Scientist: The target is a DUF6970 domain-containing protein from Hymenobacteraceae: MKKEILTLLFAISFLTGCEDLDIAPGVPNCLEDKIKTLKKMSPCDTGNSVREFSFQDETVYVLSPGNCLRDGSAEVIDSDCNTLGKLGGLAGNDEINGVVFHTNATFVRTVWED

The starting nanobody, numbered sequentially along its chain, is: QVKLQESGGGLVQPGGSLRLSCASSVPVSSIDRMGWYRQAPGKQRELVAGISGSGRTLYADSVKGRFTISRDDAKNTVFLQMNSLTTEDTAVYYCNAFKFTGEFFVHYWGQGTQVTVSS

Structure prediction before any mutation:
């Protein structure tokens, strides 16, 4: 009886810790699932992030894995979480929608990081 | 700023070999991905080979098995070994550093070195 209650509380603690993402307000609801996928696929325990930019008069999000291996690609999504493209990686991609991202985008804020 | 200086280009016969070198003004270990690009007359610049800070590599399909990218962190140098060259490999070859600045990924380019494959 007591042992089973303690085990259940311990398991609940693990579940609540894993599901509590500190995401900035005012972002698309679909972003949480994107962050969970990023954390699962990233080889890095920390340094993963999602940053908000203004790009071509639209809000976009850049989902960056941590840089522990220095060859990760960052996914760029729109406010509906549709993929626009990728930045970084071994291919050295720096374009979204056919234009160089860093000269056509303005950083707004970091909406999540671990 | 990353400054890059290529060397090792020249004239070579078909089937021959060349080794290109690229000296970096900053530690190659601090750069996310070093690469070699080439541009033939009238064509767009294209990626030939890349090597990450962790040593992972990527090659264009047209050069796989013939070209090898490598790095020497102690010398701050990246190399491109080019074997079994054909006339289609004739181009200006550019060293490239691709680095995350904290907000963006940015390309830095060398001046280029001419490779000419001709009988």
């Amino acid at each position: 009886m007591k042992k089973e209650i303690l085990t259940l509380l311990f398991a609940i603690s693990f579940l609540t810790g894993c599901e509590d993402l500190d995401i900035a307000p005012g972002v698309p609801n679909c972003l949480e699932d994107k962050i969970k996928t990023l954390k699962k696929m990233s080889p890095c325990d920390t340094g993963n992030s999602v940053r908000e930019f203004s790009f071509q008069d639209e809000t976009v999000y850049v989902l960056s894995p941590g840089n522990c291996l220095r060859d990760g690609s960052a996914e760029v999504i729109d406010s509906d979480c549709n993929t626009l493209g990728k930045l970084g990686g071994l291919a050295g991609n720096d374009e979204i929608n056919g234009v160089v991202f860093h000269t056509n985008a303005t950083f707004v804020r970091t909406v999540w990081e671990d | 700023q990353v400054k890059l200086q290529e060397s090792g280009g020249g004239l070579v016969q078909p089937g021959g070999s060349l080794r290109l070198s690229c000296a970096s003004s900053v530690p190659v270990s601090s750069i996310d991905r070093m690469g070699w690009y080439r541009q033939a007359p009238g064509k767009q610049r294209e990626l030939v080979a890349g090597i990450s800070g962790s040593g992972r590599t990527l090659y264009a399909d047209s050069v796989k098995g013939r070209f090898t990218i490598s790095r020497d962190d102690a010398k701050n140098t990246v190399f491109l070994q080019m074997n079994s060259l054909t006339t289609e490999d004739t181009a200006v070859y550019y060293c490239n550093a691709f680095k995350f600045t904290g907000e963006f990924f940015v390309h830095y380019w060398g001046q280029g070195t001419q490779v000419t494959v001709s009988s």

Every structure and binding effect we discuss is a computed prediction, not a measurement.

What happens with F98Y+F105W in CDR3? The binder's F98 lies against target G88, G92 and N93, and its F105 against target L87 and G88.

Colleague: Predicted affinity falls, so the parent sequence stays. Y98 hydrogen-bonds to the backbone of target G88 and N93, but W105 only grazes the target. The lost packing may outweigh the new bonds, though neither replacement is tested alone.

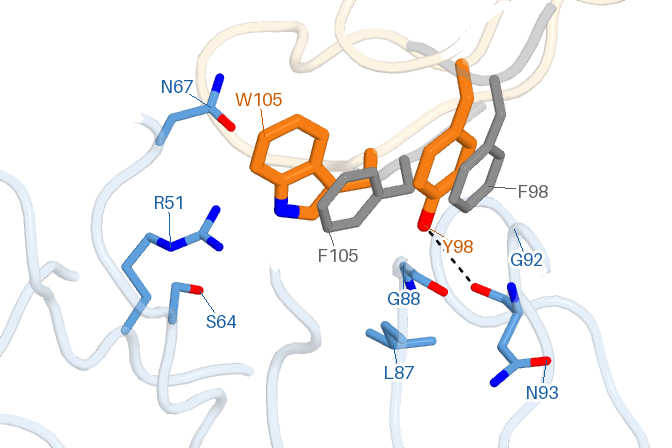
F98Y+F105W near target L87, G88, G92 and N93, with old side chains gray, new ones orange and target residues blue. Dashes in these pictures mark polar contacts in a single prediction; the discussion ignores those that don't recur across predictions.

Scientist: And S52H+F104S? S52 in CDR2 touches target D71, while F104 in CDR3 nestles among target F53, F101, H102 and A105.

Colleague: This mutant ranks far lower and yields no reliable bound structure. Removing a ring from a largely aromatic patch could be responsible, as could crowding at position 52.

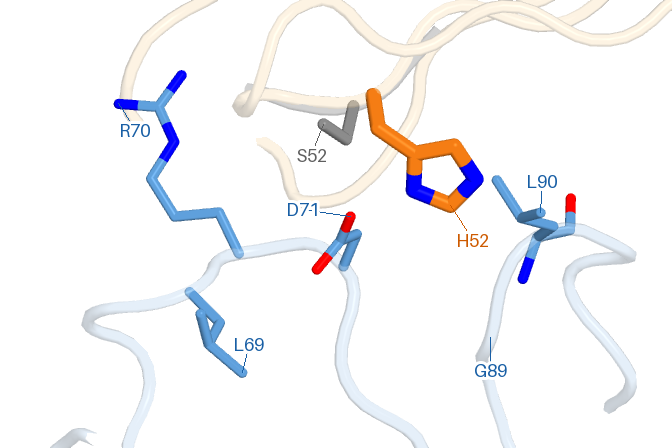
S52H beside target R70, D71 and L90.

Scientist: What about E103D+F105Y, both in CDR3? E103 hydrogen-bonds through its backbone to target R51, and F105 rests on target L87 and G88.

Colleague: Predicted affinity is essentially unchanged, and the parent sequence stands. D103 forms a salt bridge with target R51, and Y105 packs as phenylalanine does. The added charge pair brings no evident net benefit.

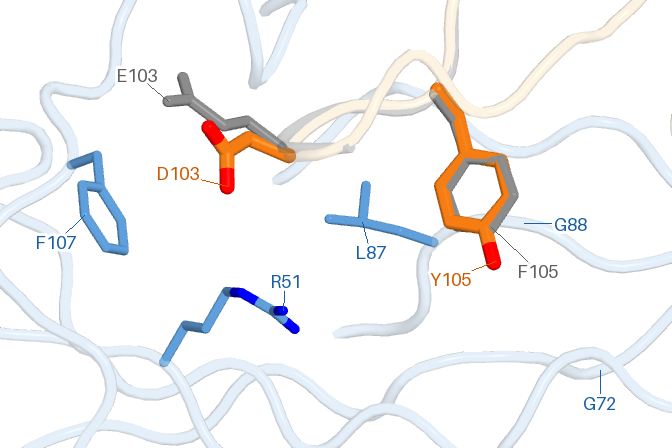
E103D+F105Y with target R51, L87 and G88.

Scientist: How does S52V fare alone, replacing the serine next to target D71?

Colleague: It is inferior by the score. V52 touches target D71 and L90, and CDR2 gains backbone hydrogen bonds, but binder L47 and L58 lose target A91. A branched, nonpolar group beside a carboxylate probably fits poorly and shifts the binder.

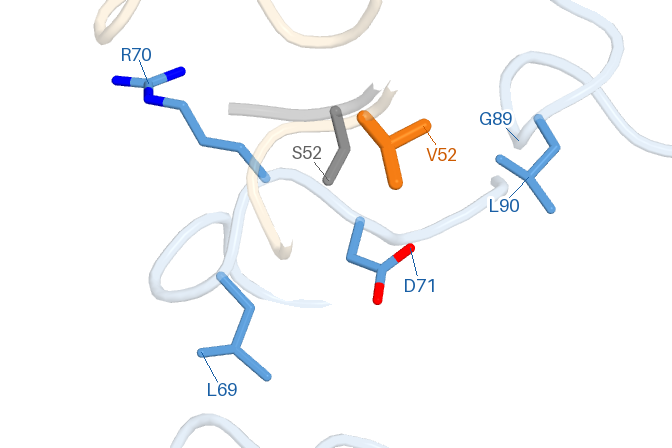
S52V near target L69, R70, D71 and L90.

Scientist: What does D32N do in CDR1? The aspartate hydrogen-bonds to target N67 and forms a salt bridge with target R70.

Colleague: Predicted affinity rises, and this mutant becomes the parent sequence. N32 keeps the bond to target N67, lies against R70 and bonds to its backbone. Binder S52 and S54 now both hydrogen-bond to target D71, with S54 releasing target L69. Unlike aspartate, the amide can donate a hydrogen bond, which may suit this loop better than a charge.

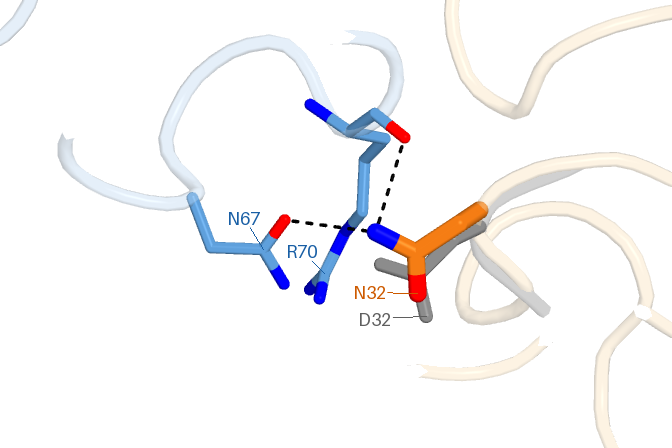
D32N with target N67 and R70.

Scientist: And L58I+F100V? L58 in CDR2 covers target L90 and A91, and F100 in CDR3 starts out against target R51.

Colleague: Predicted affinity decreases sharply. I58 retains only target L90, and V100 makes no lasting contact. Binder F104 also loses target F53 and F101, and binder F98 loses target N93, suggesting that CDR3 is unsettled.

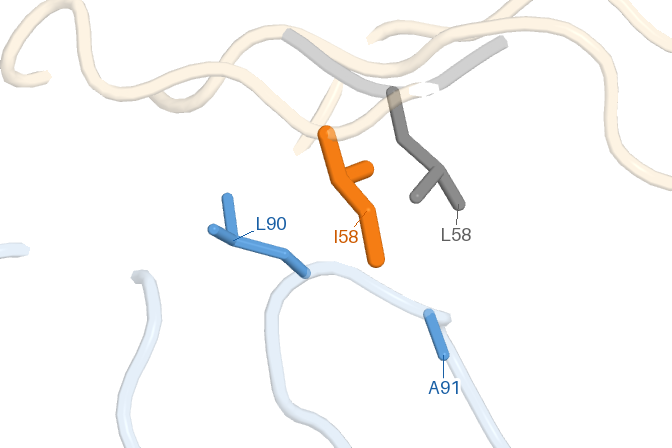
L58I beside target L90 and A91.

Scientist: What about F105W+V106I in CDR3? F105 sits on target L87 and G88, and V106 on the target's helical H102.

Colleague: The pair ranks higher and is carried forward. W105 and I106 keep those partners, although binder S52 loses its bond to target D71. Larger nonpolar side chains may fill the space better. Tryptophan packs here as it does not alongside Y98, so its fit seems to depend on its surroundings.

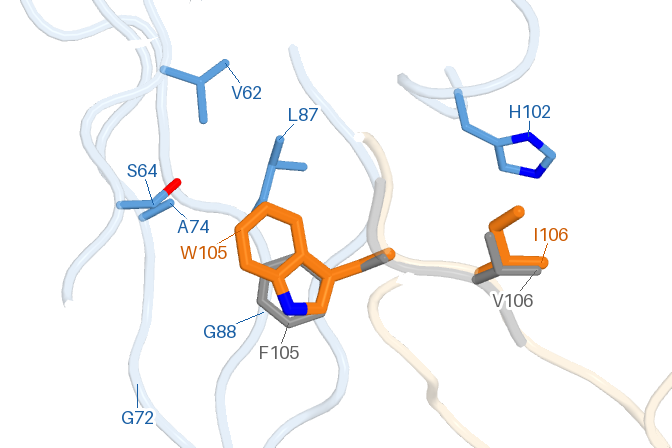
F105W+V106I with target A74, L87, G88 and H102.

Scientist: Then W105F+I106T, where the tryptophan covers target L87 and G88 and the isoleucine meets target H102?

Colleague: Predicted affinity falls steeply, so W105 and I106 remain. F105 still packs, but T106 hardly reaches target H102, and new hydrogen bonds from binder R33 and S52 don't compensate. Since phenylalanine serves in earlier parent sequences, the small, polar threonine is the likelier cause.

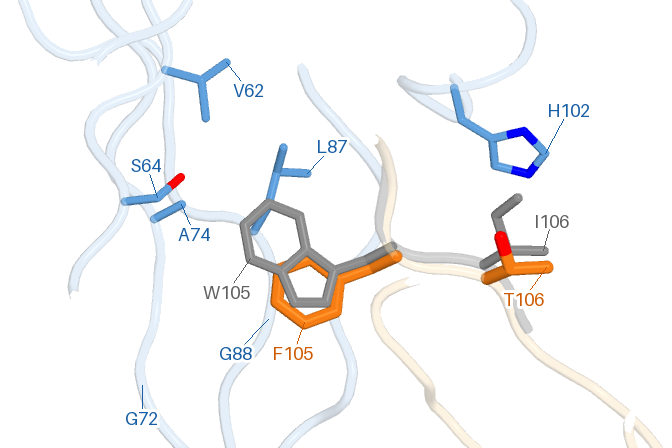
W105F+I106T with target L87, G88 and H102.

Scientist: How about G102I? This CDR3 glycine hydrogen-bonds through its backbone to target R51.

Colleague: It ranks lower. I102 leans on target R51 in place of that bond. Despite some gains elsewhere, binder N32, E103 and F104 lose target N67, F107 and F53, respectively. Glycine may allow a loop shape that isoleucine resists.

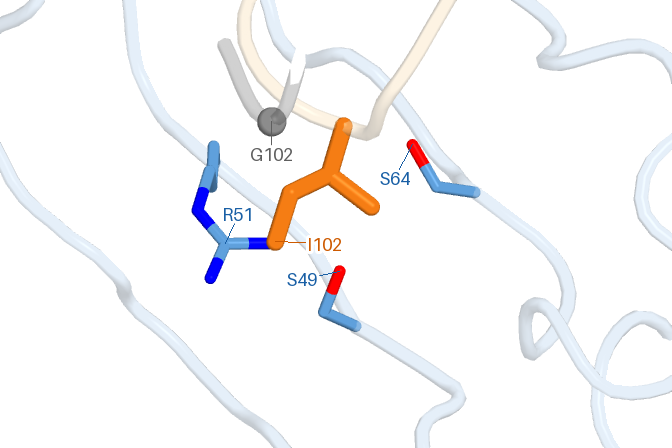
G102I near target S49, R51 and S64, with the old binder laid onto the new pose.

Scientist: And F100L+E103Y in CDR3? In the current parent sequence, F100 has no stable target contact and E103 touches target F107.

Colleague: Predicted affinity increases, giving a new parent sequence. L100 makes no stable contact either, but Y103 spreads across target R51, F53 and F107, and binder S52 regains its bond to target D71. A ring plausibly suits this strand surface of aromatics and arginine, though L100 may contribute indirectly.

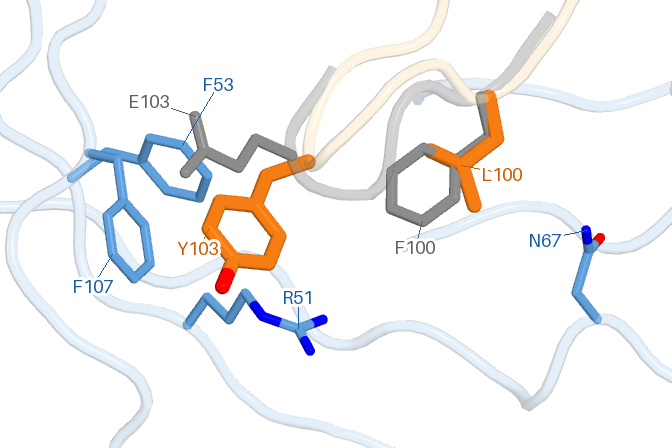
F100L+E103Y with target R51, F53 and F107.

Scientist: What does S52R do, given that this CDR2 serine hydrogen-bonds to target D71?

Colleague: By the score it is far inferior. R52 forms a salt bridge with target D71 and touches L90, but binder R33, L47 and F104 lose their packing on target L90, A91 and A105. The long side chain probably displaces its neighbors.

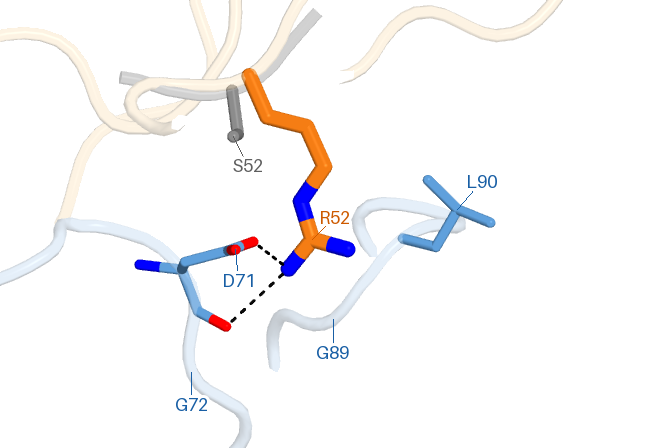
S52R with target D71 and L90.

Scientist: What about I106V+H107W in CDR3? I106 meets target H102, while H107 lies on target G92 and D94 and bonds to the G92 backbone.

Colleague: There is a large fall in predicted affinity. Both new residues keep those contacts, yet binder L47 loses target A91 and binder S52 leaves target D71. The bulky tryptophan may tilt the binder, although the smaller valine could also cost something.

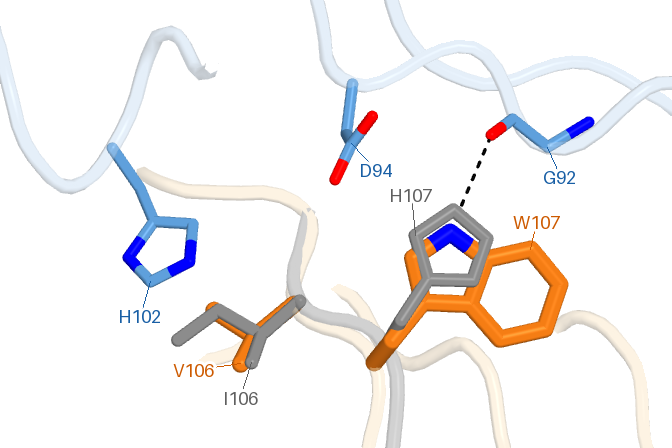
I106V+H107W with target G92, D94 and H102.

Scientist: And I31P+S52R? I31 in CDR1 just brushes target R70, and S52 bonds to target D71.

Colleague: This mutant ranks much lower. P31 has no persistent contact. R52 again pairs with target D71, while binder R33 and L47 again lose their packing on target L90 and A91. The arginine alone is enough for such a drop, so we learn little about proline.

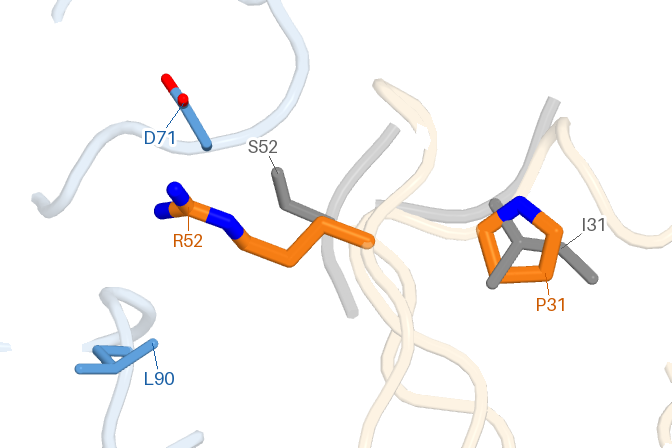
I31P+S52R with target D71 and L90.

Scientist: How does F98N+Y103L fare in CDR3? F98 covers target G88, G92 and N93, and Y103 covers target R51, F53 and F107.

Colleague: Predicted affinity decreases. N98 keeps only target G92, L103 misses target F53, and binder W105 loses target A74. Both replacements remove a ring, so reduced packing is a plausible reason.

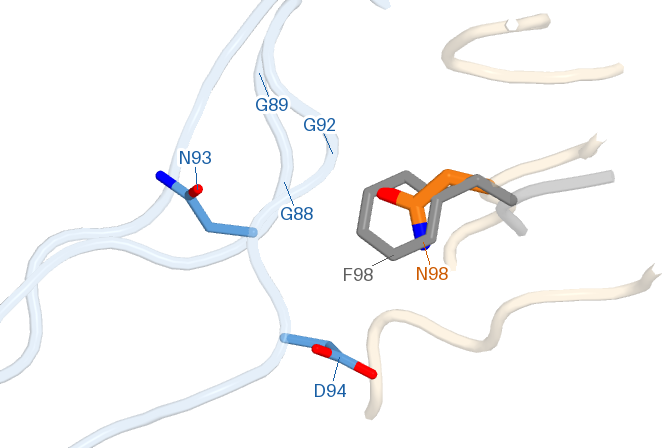
F98N near target G88, G92 and N93.

Scientist: What of Y103F+I106Y, with the CDR3 tyrosine on target R51, F53 and F107 and the isoleucine on target H102?

Colleague: It ranks about level, and the parent sequence is kept. F103 and Y106 hold the same partners, though binder W105 loses target A74. The hydroxyl at 103 looks dispensable, and position 106 seems to have room for a ring.

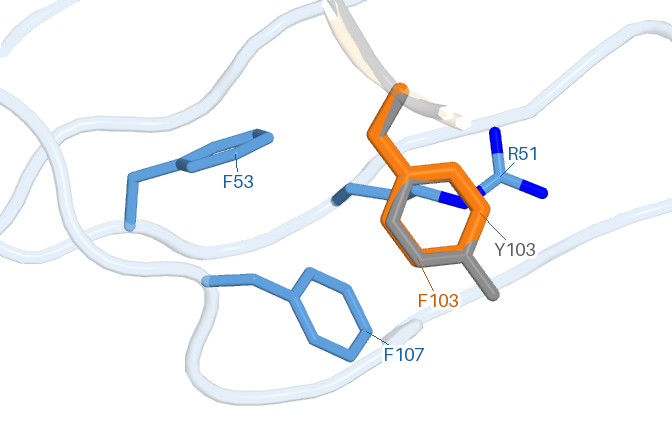
Y103F with target R51, F53 and F107.

Scientist: And S29Y+G50K? The backbone of S29 in CDR1 bonds to target R70, and G50 in CDR2 only skims target L90.

Colleague: Predicted affinity falls a long way. Y29 keeps the backbone bond. K50 packs against target L90 and bonds to its backbone, but binder L47 and S52 lose target A91 and D71. A lysine in place of glycine may wedge the surfaces apart.

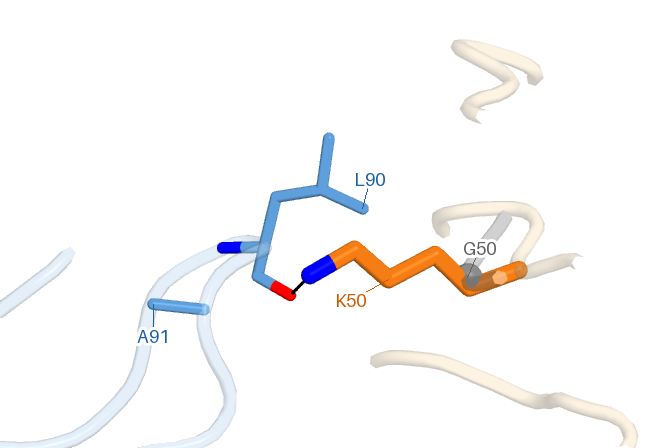
G50K beside target L90 and A91.

Scientist: What happens with S29R+F98W? S29 has that backbone bond to target R70, and F98 lies along target G88, G92 and N93.

Colleague: The mutant is markedly inferior by the score. R29 preserves the bond and W98 additionally reaches target D94, but binder W105 loses target L87 and G88, and binder N32 loses its bond to the target's R70 backbone. The two tryptophans may compete for space, and an arginine near target R70 could add repulsion.

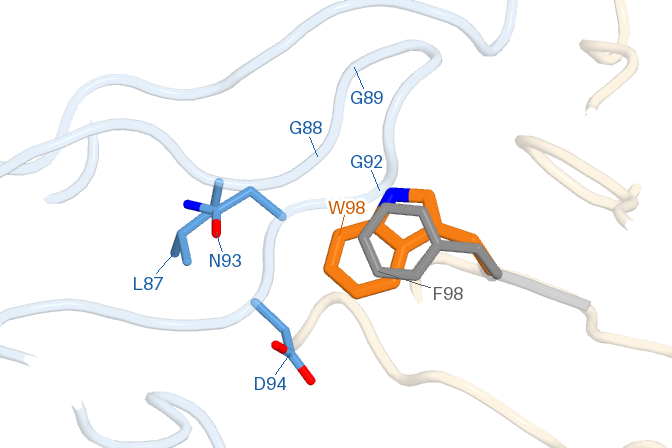
F98W with target L87, G88, G92, N93 and D94.

Scientist: How about Y103H+I106M in CDR3? Y103 spans target R51, F53 and F107, and I106 touches target H102.

Colleague: Predicted affinity holds roughly steady, so neither replacement is adopted. H103 keeps target F53 and F107 but not R51, and M106 still meets target H102. A smaller ring and a flexible nonpolar chain appear adequate together.

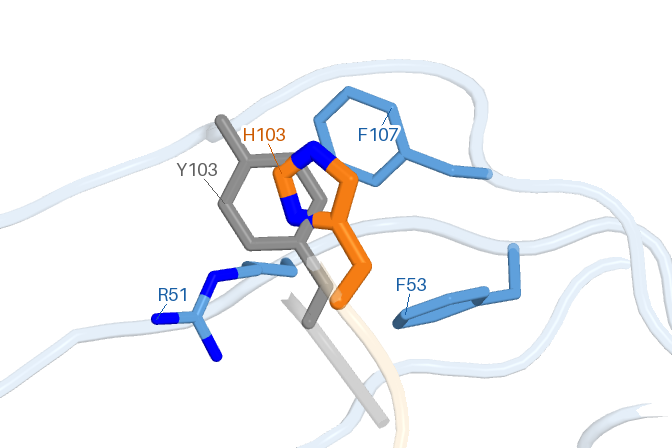
Y103H with target R51, F53 and F107.

Scientist: And S29I+L58I? S29 in CDR1 bonds through its backbone to target R70, and L58 in CDR2 rests on target L90 and A91.

Colleague: The ranking is much the same, leaving the parent sequence in place. Both isoleucines preserve those contacts. That hints that F100V drives the earlier drop with L58I, although the surrounding sequence differs.

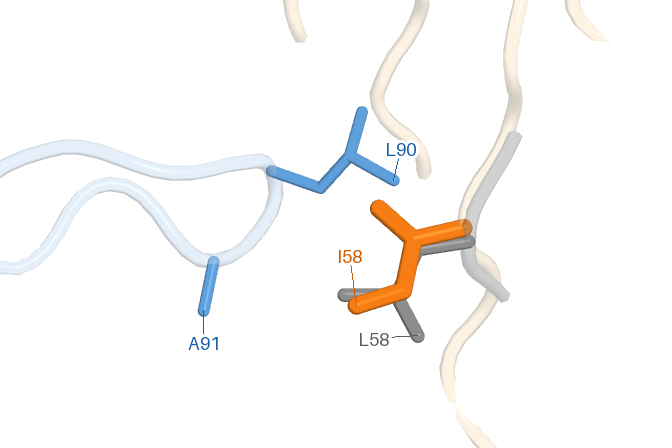
L58I with target L90 and A91.

Scientist: Which design is best overall?

Colleague: The one carrying D32N+F100L+E103Y+F105W+V106I, which ranks far higher than the start and has a confidently modelled interface: QVKLQESGGGLVQPGGSLRLSCASSVPVSSINRMGWYRQAPGKQRELVAGISGSGRTLYADSVKGRFTISRDDAKNTVFLQMNSLTTEDTAVYYCNAFKLTGYFWIHYWGQGTQVTVSS

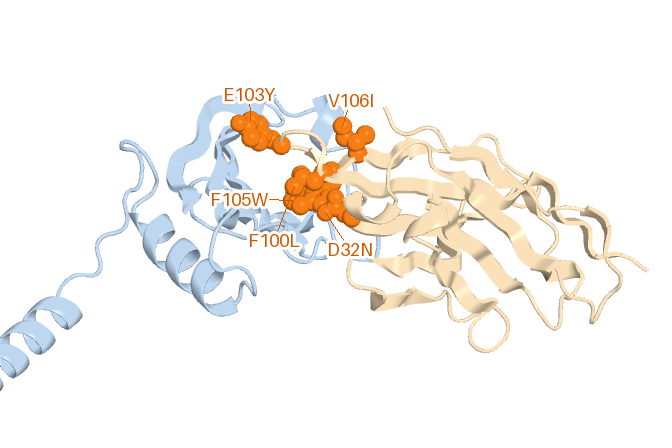
The final complex, with the target pale blue, the binder pale orange and side chains that differ from the start as orange spheres.

Scientist: So what does this target want from a binder?

Colleague: The predictions favor an aromatic, nonpolar CDR3. That means a ring at binder position 103 against target F53 and F107, F104 beside the target's helix, W105 over target L87 and G88, and a sizeable residue such as isoleucine at 106 against target H102. They also favor keeping binder F98 and H107 along the target loop around G92, although those positions change only in paired replacements.

Target N67, R70 and D71 suit compact polar partners, namely binder N32, S52 and S54, with R56 supplying a salt bridge. Binder R33, L47 and L58 hold target L90 and A91, while position 29 contributes through its backbone.

The predictions argue against enlarging binder S52 or G102 and, less certainly, against bulk at 50 or threonine at 106. Above all, they disfavor a new salt bridge or hydrogen bond that comes at the expense of existing packing.